Designing a nanobody against BolA-like protein 2

The target is BolA-like protein 2 from Cyclorrhapha: MTQPNNRPGFITNSRLVPPAHTFGKKKTPKMSKYTAKYLEDKLKEQLQAQHVQVTDESDGCGGKFSVVIVSEAFKNKTLLQKHRLVNSTLAEELKEIHAFSQKSYTPEEWEKVQQQQQ

The starting nanobody, numbered sequentially rather than by an antibody scheme: QVQLVESGGALVQPGGSLRLSCAASGFTVSENNMRWYRQAPGKEREWVAYINSSRGRTSYEDSVKGRFTISRDDARNTVYLQMNSLKPEDTAVYYCAKTELTDDGYQVSSWGQGTQVTVSS

In silico complex, binder last:
Amino acid sequence: MTQPNNRPGFITNSRLVPPAHTFGKKKTPKMSKYTAKYLEDKLKEQLQAQHVQVTDESDGCGGKFSVVIVSEAFKNKTLLQKHRLVNSTLAEELKEIHAFSQKSYTPEEWEKVQQQQQ
Amino acid sequence: QVQLVESGGALVQPGGSLRLSCAASGFTVSENNMRWYRQAPGKEREWVAYINSSRGRTSYEDSVKGRFTISRDDARNTVYLQMNSLKPEDTAVYYCAKTELTDDGYQVSSWGQGTQVTVSS
């Protein structure tokens, strides 16, 4: 999505809901229809993330993902609050994703993590 | 009263450059999250770039990365979008926006009126 095509963005005054473009196109999945790229784009737009990495860890059951997100939106938030913000942002997608884990950092926290991995 | 006024849109040839400006009043740009969006005819409005309120960190939609640069001038309370290597696909009305963080992520709280950019040979 362009974070969306749109899109949501996009989206004039409403939520969210929808747009998308999505990737933002309308979809009706039987199993999870969401791709790692779709989630990455949405998180980048909706959380103004400077870095997002989404890994599809599916084993055929319909959507298992892990994410790394770096955003100023996480400033002054506890771990639980960071998780809530991400989960609320992806509320519709998480209805269909069976397993989702996140590592959510402020930019400052991310810099420290990267330095320690030297 | 919050106002955002974009300017600088023009007709340019492919490969050309433009600098858009967004003059803000009623709030302090450096204390807010600011974005550029664009809307091509018949399409939904899409995010292009943002600059955040903190250290002015920036990010870009993939199709403009490396060609567009968002910046701000705190003394003039103005946000800029420098657009280089313009392509016909960049033809759109460009909007400046102020966003606020909500429980559901960032949402636009104020829009500018837009400035037309047309890239055509």

All structures and outcomes here are computed predictions, and none has been tested in the laboratory.

1. What happens when the starting binder takes Y50F, S54G, L101T and D104S together? Its Y50, in CDR2, hydrogen-bonds to the backbone of target Q48, A49 and Q50, while S54 grazes target E72 and K75. In CDR3, L101 rests on target A73 and D104 brushes target Q46, S88 and T89. The variant scores far below the start and is dropped. It cannot be placed reliably on the target. Losing the tyrosine hydroxyl may contribute, but no single change can be blamed.

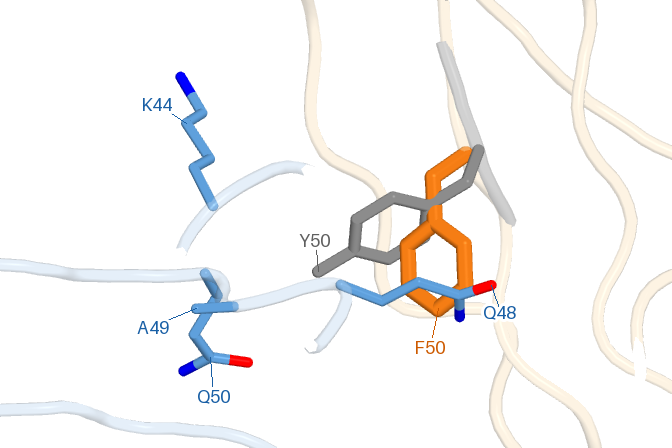
Y50F laid onto the earlier pose near target K44, Q48, A49 and Q50, with the old side chain gray, the new one orange and target residues blue. Each close-up shows one of several predicted models, with close polar atoms joined by dashes; some don't hold up in repeat predictions, and the text doesn't count them.

2. How does S53P fare, at a CDR2 serine with no lasting target contact? The predicted effect is positive, making this the best design so far. The proline makes no steady contact either, but binder N33 gains a hydrogen bond to target Q48. Proline restricts the backbone, so it may hold the loop in a useful shape.

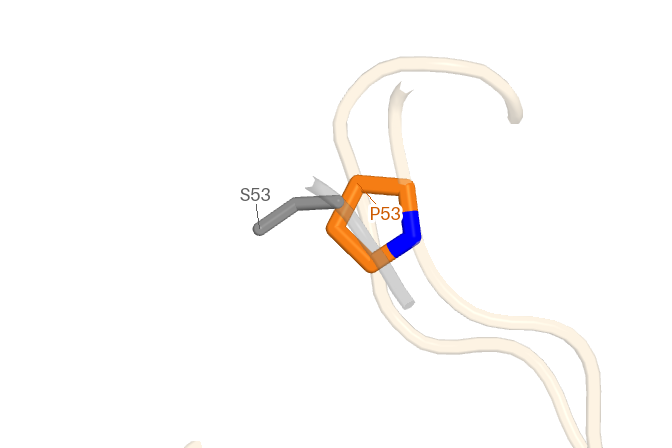
S53P, with no target residue close enough to be drawn.

3. What does D103I do in CDR3, where the aspartate lightly touches target L85 and S88? It scores below the best design so far, so D103 stays. Isoleucine makes the same faint contacts, and binder Q107 gains a hydrogen bond to target Q46. These contacts do not explain the decline.

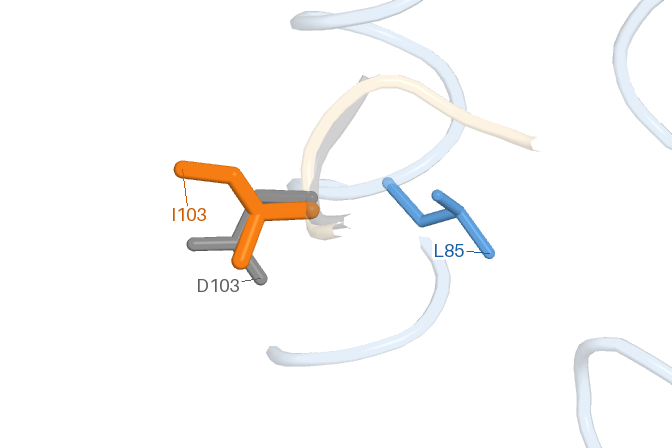
D103I near target L85, with the old binder laid onto the new pose.

4. What follows from R35Y in CDR1? The arginine hydrogen-bonds to the backbone of target E45, and both bonds to and lies against target Q48. The predicted effect is negative, and the change is discarded. Tyrosine keeps those contacts, and binder Y37 and Q107 gain hydrogen bonds. However, binder N52 and D104 lose their bonds to target Q48 and S88, and binder D62 loses a salt bridge to target K44. Fitting the rigid ring may disturb other parts of the interface.

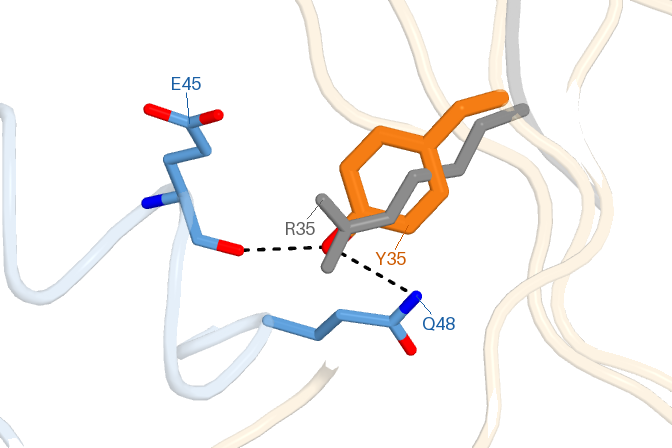
R35Y beside target E45 and Q48.

5. How do R35N, Y50H, N52S and R57F work together? Binder R35, Y50 and N52 all hydrogen-bond to target Q48, with R35 also reaching the target backbone at E45 and Y50 at A49. Binder R57, in CDR2, bonds to and leans on target Q50. This variant scores above the best design so far and replaces it. N35 and H50 bond to target Q48, S52 meets target E72, and F57 lies across target Q50, E72, P107 and E108. Binder R55 gains a salt bridge to target E108, and binder S59 engages target Q48 and Q50, though N33 loses its hydrogen bond. Smaller polar residues may fit better around Q48, but the four contributions are not separated here.

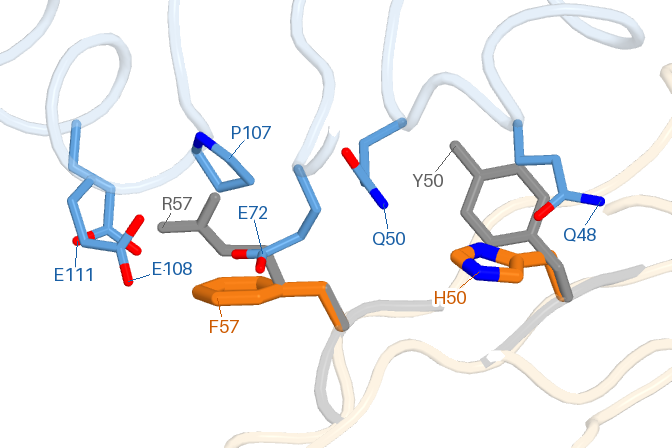
R57F and Y50H among target Q48, Q50, E72, P107, E108 and E111, with the old binder laid onto the new pose.

6. What if N35R alone restores the arginine, replacing an asparagine that hydrogen-bonds to target Q48? The predicted effect is strongly negative, and N35 is kept. Arginine bonds to the backbone of target E45 and presses against Q48 without bonding to it. Binder S52 loses contact with target E72, and binder S59 trades target Q48 and Q50 for the A49 backbone. In this setting, a short amide appears to suit Q48 much better than a long, charged side chain.

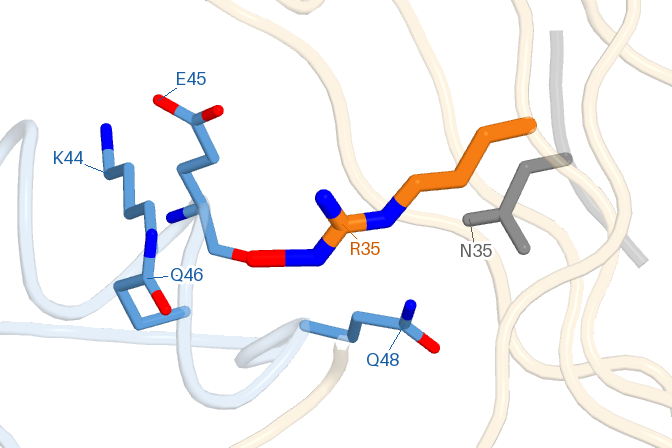
N35R near target K44, E45, Q46 and Q48.

7. What is the effect of D104N, at a CDR3 residue whose backbone hydrogen-bonds to target T89? The variant scores level with the best design so far and is not adopted. Asparagine loses that bond and only skims target Q46, L85, S88 and T89. Neither the charge nor the bond seems to matter much.

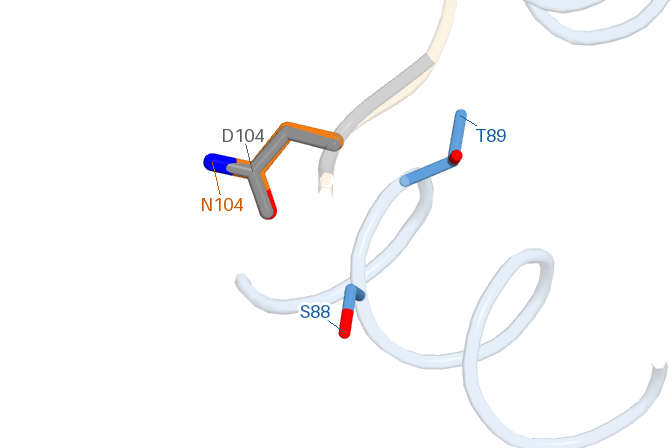
D104N beside target S88 and T89.

8. Where do H50L, F57S, T99L and D104L take the design? Binder H50 and the CDR3 residue T99 hydrogen-bond to target Q48, F57 covers target Q50, E72, P107 and E108, and the D104 backbone bonds to target T89. The predicted effect is roughly neutral, and nothing is carried forward. The pose shifts: L50 and L99 sit against target Q48, S57 retains only target Q50, and L104 makes glancing contacts. Binder N33 and Y37 gain contacts with target Q48 and E45, while binder S52, R55 and S59 give up interactions. New packing may offset the lost polar bonds.

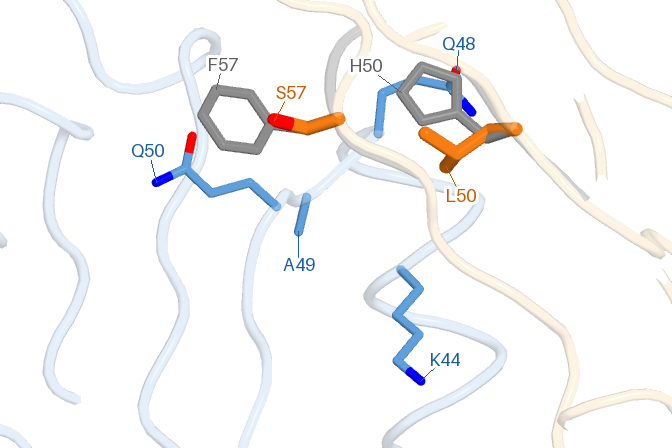
F57S and H50L near target K44, Q48, A49 and Q50, with the old binder laid onto the new pose.

9. What about H50Y, F57M, L101M and D104V? Binder H50 bonds to target Q48, F57 spans the patch around target Q50 and E72, L101 touches target A73, and the D104 backbone bonds to target T89. The combination scores below the best design so far and is set aside. Y50 bonds to the target backbone at Q48 and Q50, and M101 and V104 add contacts with target L85 and S88. However, M57 lacks the contacts with target E72 and E108, and binder E61 approaches the like-charged target D41. Reduced coverage and repulsion could outweigh the gains, though the cause is not isolated.

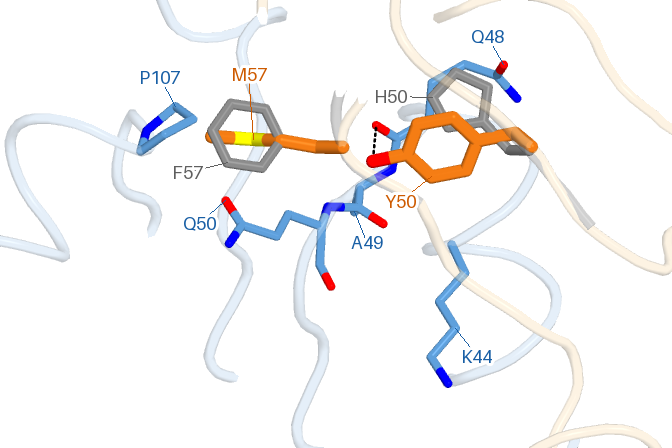
F57M and H50Y near target K44, Q48, A49, Q50 and P107, with the old binder laid onto the new pose.

10. How does the design respond to R55Y, at a CDR2 arginine that forms a salt bridge with target E108? The predicted effect is negative, so R55 remains. Tyrosine hardly reaches E108, although binder S59 gains a bond to the backbone of target A49. A flexible, positive side chain probably suits this acidic stretch better than a neutral ring.

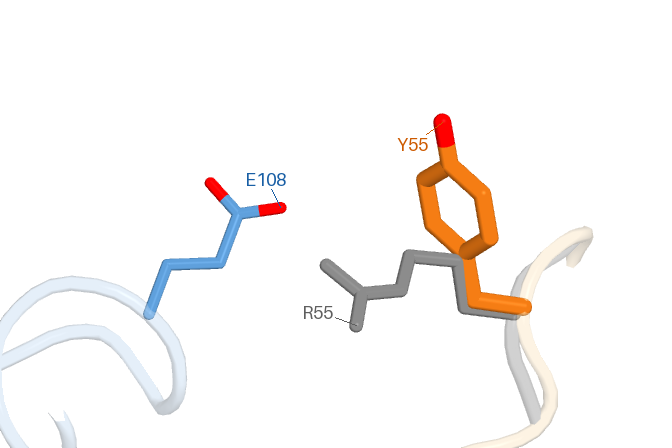
R55Y beside target E108.

11. What comes of combining N35D, S52P, D104R and G105H? Binder N35 bonds to target Q48, S52 rests against target E72, the D104 backbone bonds to target T89, and G105 grazes target Q46, L47, L85 and T89. The variant scores far below the best design so far and is rejected. No dependable pose emerges, so the cause is uncertain. A charge beside target Q48, a second consecutive proline in CDR2 or added bulk in CDR3 could each be responsible.

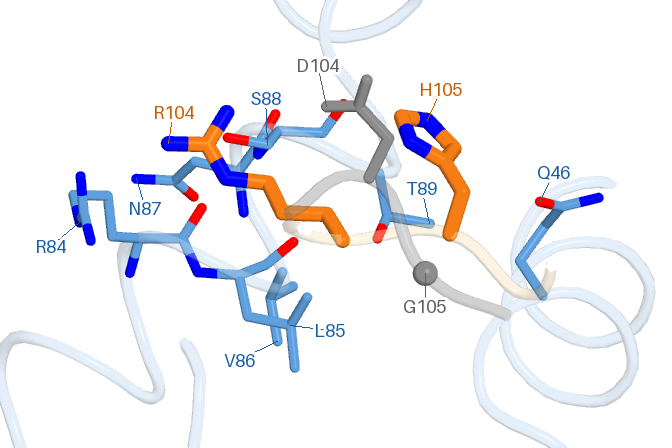
D104R and G105H laid onto the earlier pose near target Q46 and R84 through T89.

12. How do F57H, T58N, D104F and Y106F compare? Binder F57 covers target Q50, E72, P107 and E108, T58 brushes target Q50, and the D104 backbone bonds to target T89. Y106, in CDR3, pairs backbone to backbone with target Q46 and nestles against target L47, Q48 and A73. The predicted effect is about neutral, leaving the best design so far in place. F106 keeps the tyrosine's contacts, suggesting that the hydroxyl is dispensable. H57 preserves most of the ring contacts and, like binder S52, bonds to target E72. F104 meets target S88, while binder R55 loses its salt bridge. Gains and losses may cancel.

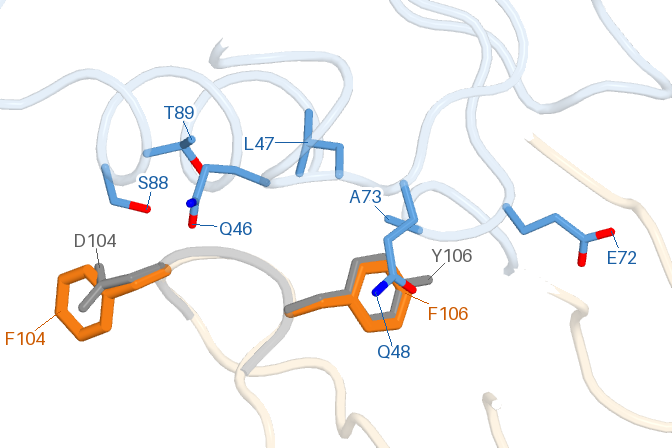
Y106F and D104F among target Q46, L47, Q48, E72, A73, S88 and T89.

13. What happens with S52N alone, which restores asparagine where serine lies against target E72? It scores above the best design so far and is carried forward. N52 hydrogen-bonds to the backbone of target Q48, binder N33 settles against that same residue, and binder framework residue Y37 touches and bonds to target E45. Binder R55 loses its bridge to target E108, and F57 leaves target E72 and P107. A closer fit around Q48 and E45 seems to be worth more than those outlying contacts.

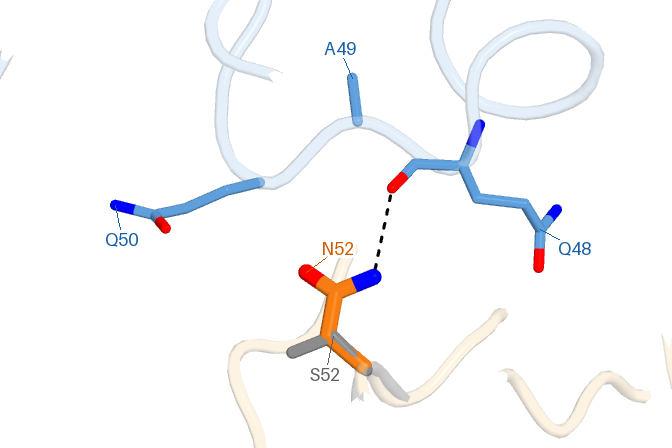
S52N near target Q48, A49 and Q50, with the old binder laid onto the new pose.

14. What do N35Q, F57N, T99S and Y106K do together? Binder N35 and T99 hydrogen-bond to target Q48, F57 leans on target Q50, and Y106 bonds to the backbone of target Q46 while touching target Q46, L47, Q48 and A73. A large negative effect is predicted, and all four are dropped. The variant has no trustworthy pose. Removing two rings while altering the partners of Q48 may undo the central fit, though each change's share is unknown.

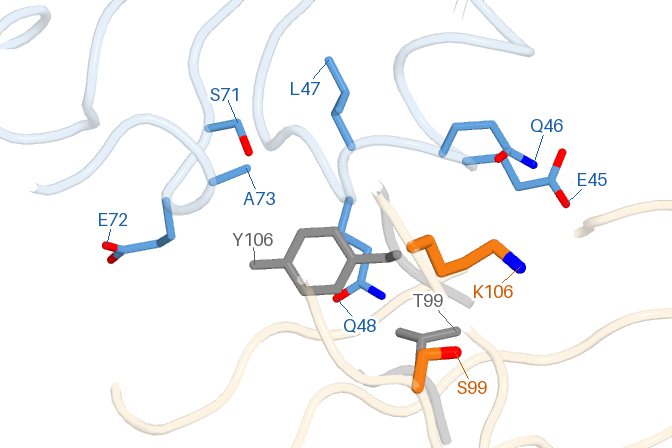
Y106K and T99S near target E45 through Q48 and S71 through A73.

15. How does N35S fare, shortening a side chain that hydrogen-bonds to target Q48? It scores below the best design so far, and N35 stays. Serine still bonds to Q48, and binder W47 and H50 gain bonds to it too. However, binder N33 loses contact with Q48, and binder Y37 lets go of target E45. Asparagine's length may allow the bond while keeping these neighbors in place.

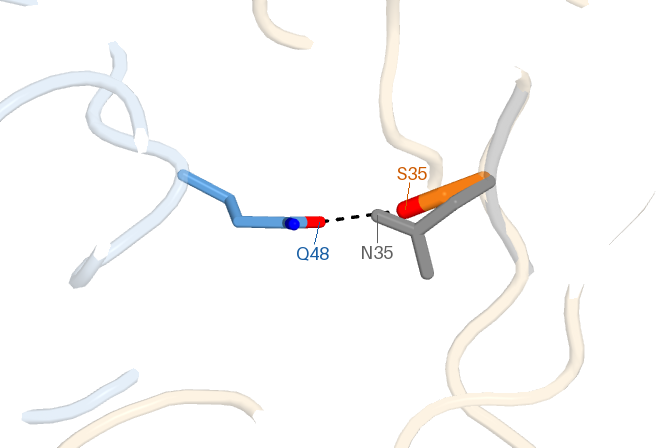
N35S beside target Q48, with the old binder laid onto the new pose.

16. What does D104Y bring, where the aspartate now just brushes target L85? The variant scores about the same as the best design so far and is not kept. Tyrosine skims target Q46, L85, S88 and T89, and the backbone of binder D103 gains a bond to target S88. Position 104 probably lies too near the rim for the ring to count for much.

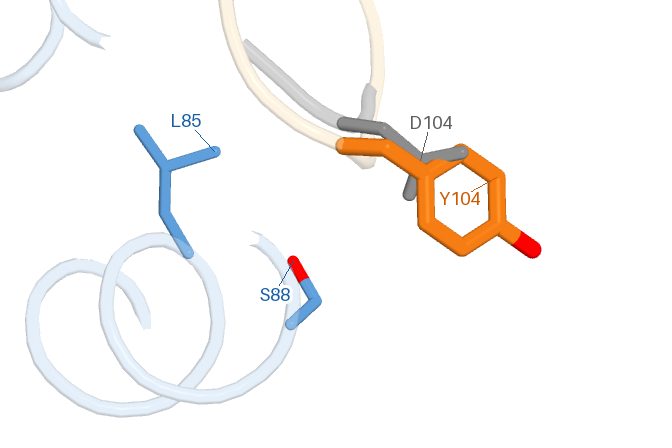
D104Y near target L85 and S88.

The best design overall is variant 13, which scores far above the start and has a confidently predicted interface. It carries R35N, Y50H, S53P and R57F, with position 52 back at its original asparagine.

Its sequence is: QVQLVESGGALVQPGGSLRLSCAASGFTVSENNMNWYRQAPGKEREWVAHINPSRGFTSYEDSVKGRFTISRDDARNTVYLQMNSLKPEDTAVYYCAKTELTDDGYQVSSWGQGTQVTVSS

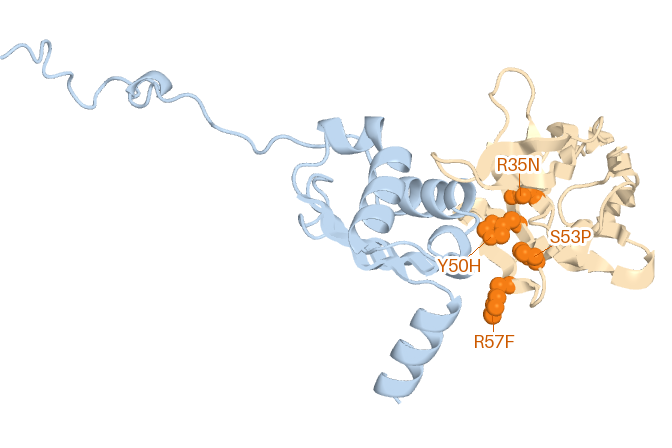
The final complex, with the target pale blue, the binder pale orange and side chains that differ from the start as orange spheres.

The predictions favor a binder that surrounds the target's loop residue Q48 with compact polar side chains. Asparagine at binder positions 35 and 52 has the clearest support, from single changes. Binder H50 and T99 add hydrogen bonds there, although a variant with leucine at both holds level. Binder framework residues Y37 and W47 lie against the target helix carrying K44 and E45, and binder D62 pairs with target K37.

Around this center, the predictions favor proline at binder position 53 and arginine at 55, which in the final design pairs with target E111. An aromatic ring at 106 and leucine at 101 cover target A73, while phenylalanine at 57 meets target Q50, though none of these three is tested alone. Position 104 tolerates several side chains without a gain.

The changes to avoid, by these predictions, are arginine, tyrosine or serine at binder position 35, tyrosine at 55 and isoleucine at 103. Extra contacts at the rim, near target L85 and S88, bring no predicted advantage in these variants, so the fit around target Q48 and E45 comes first.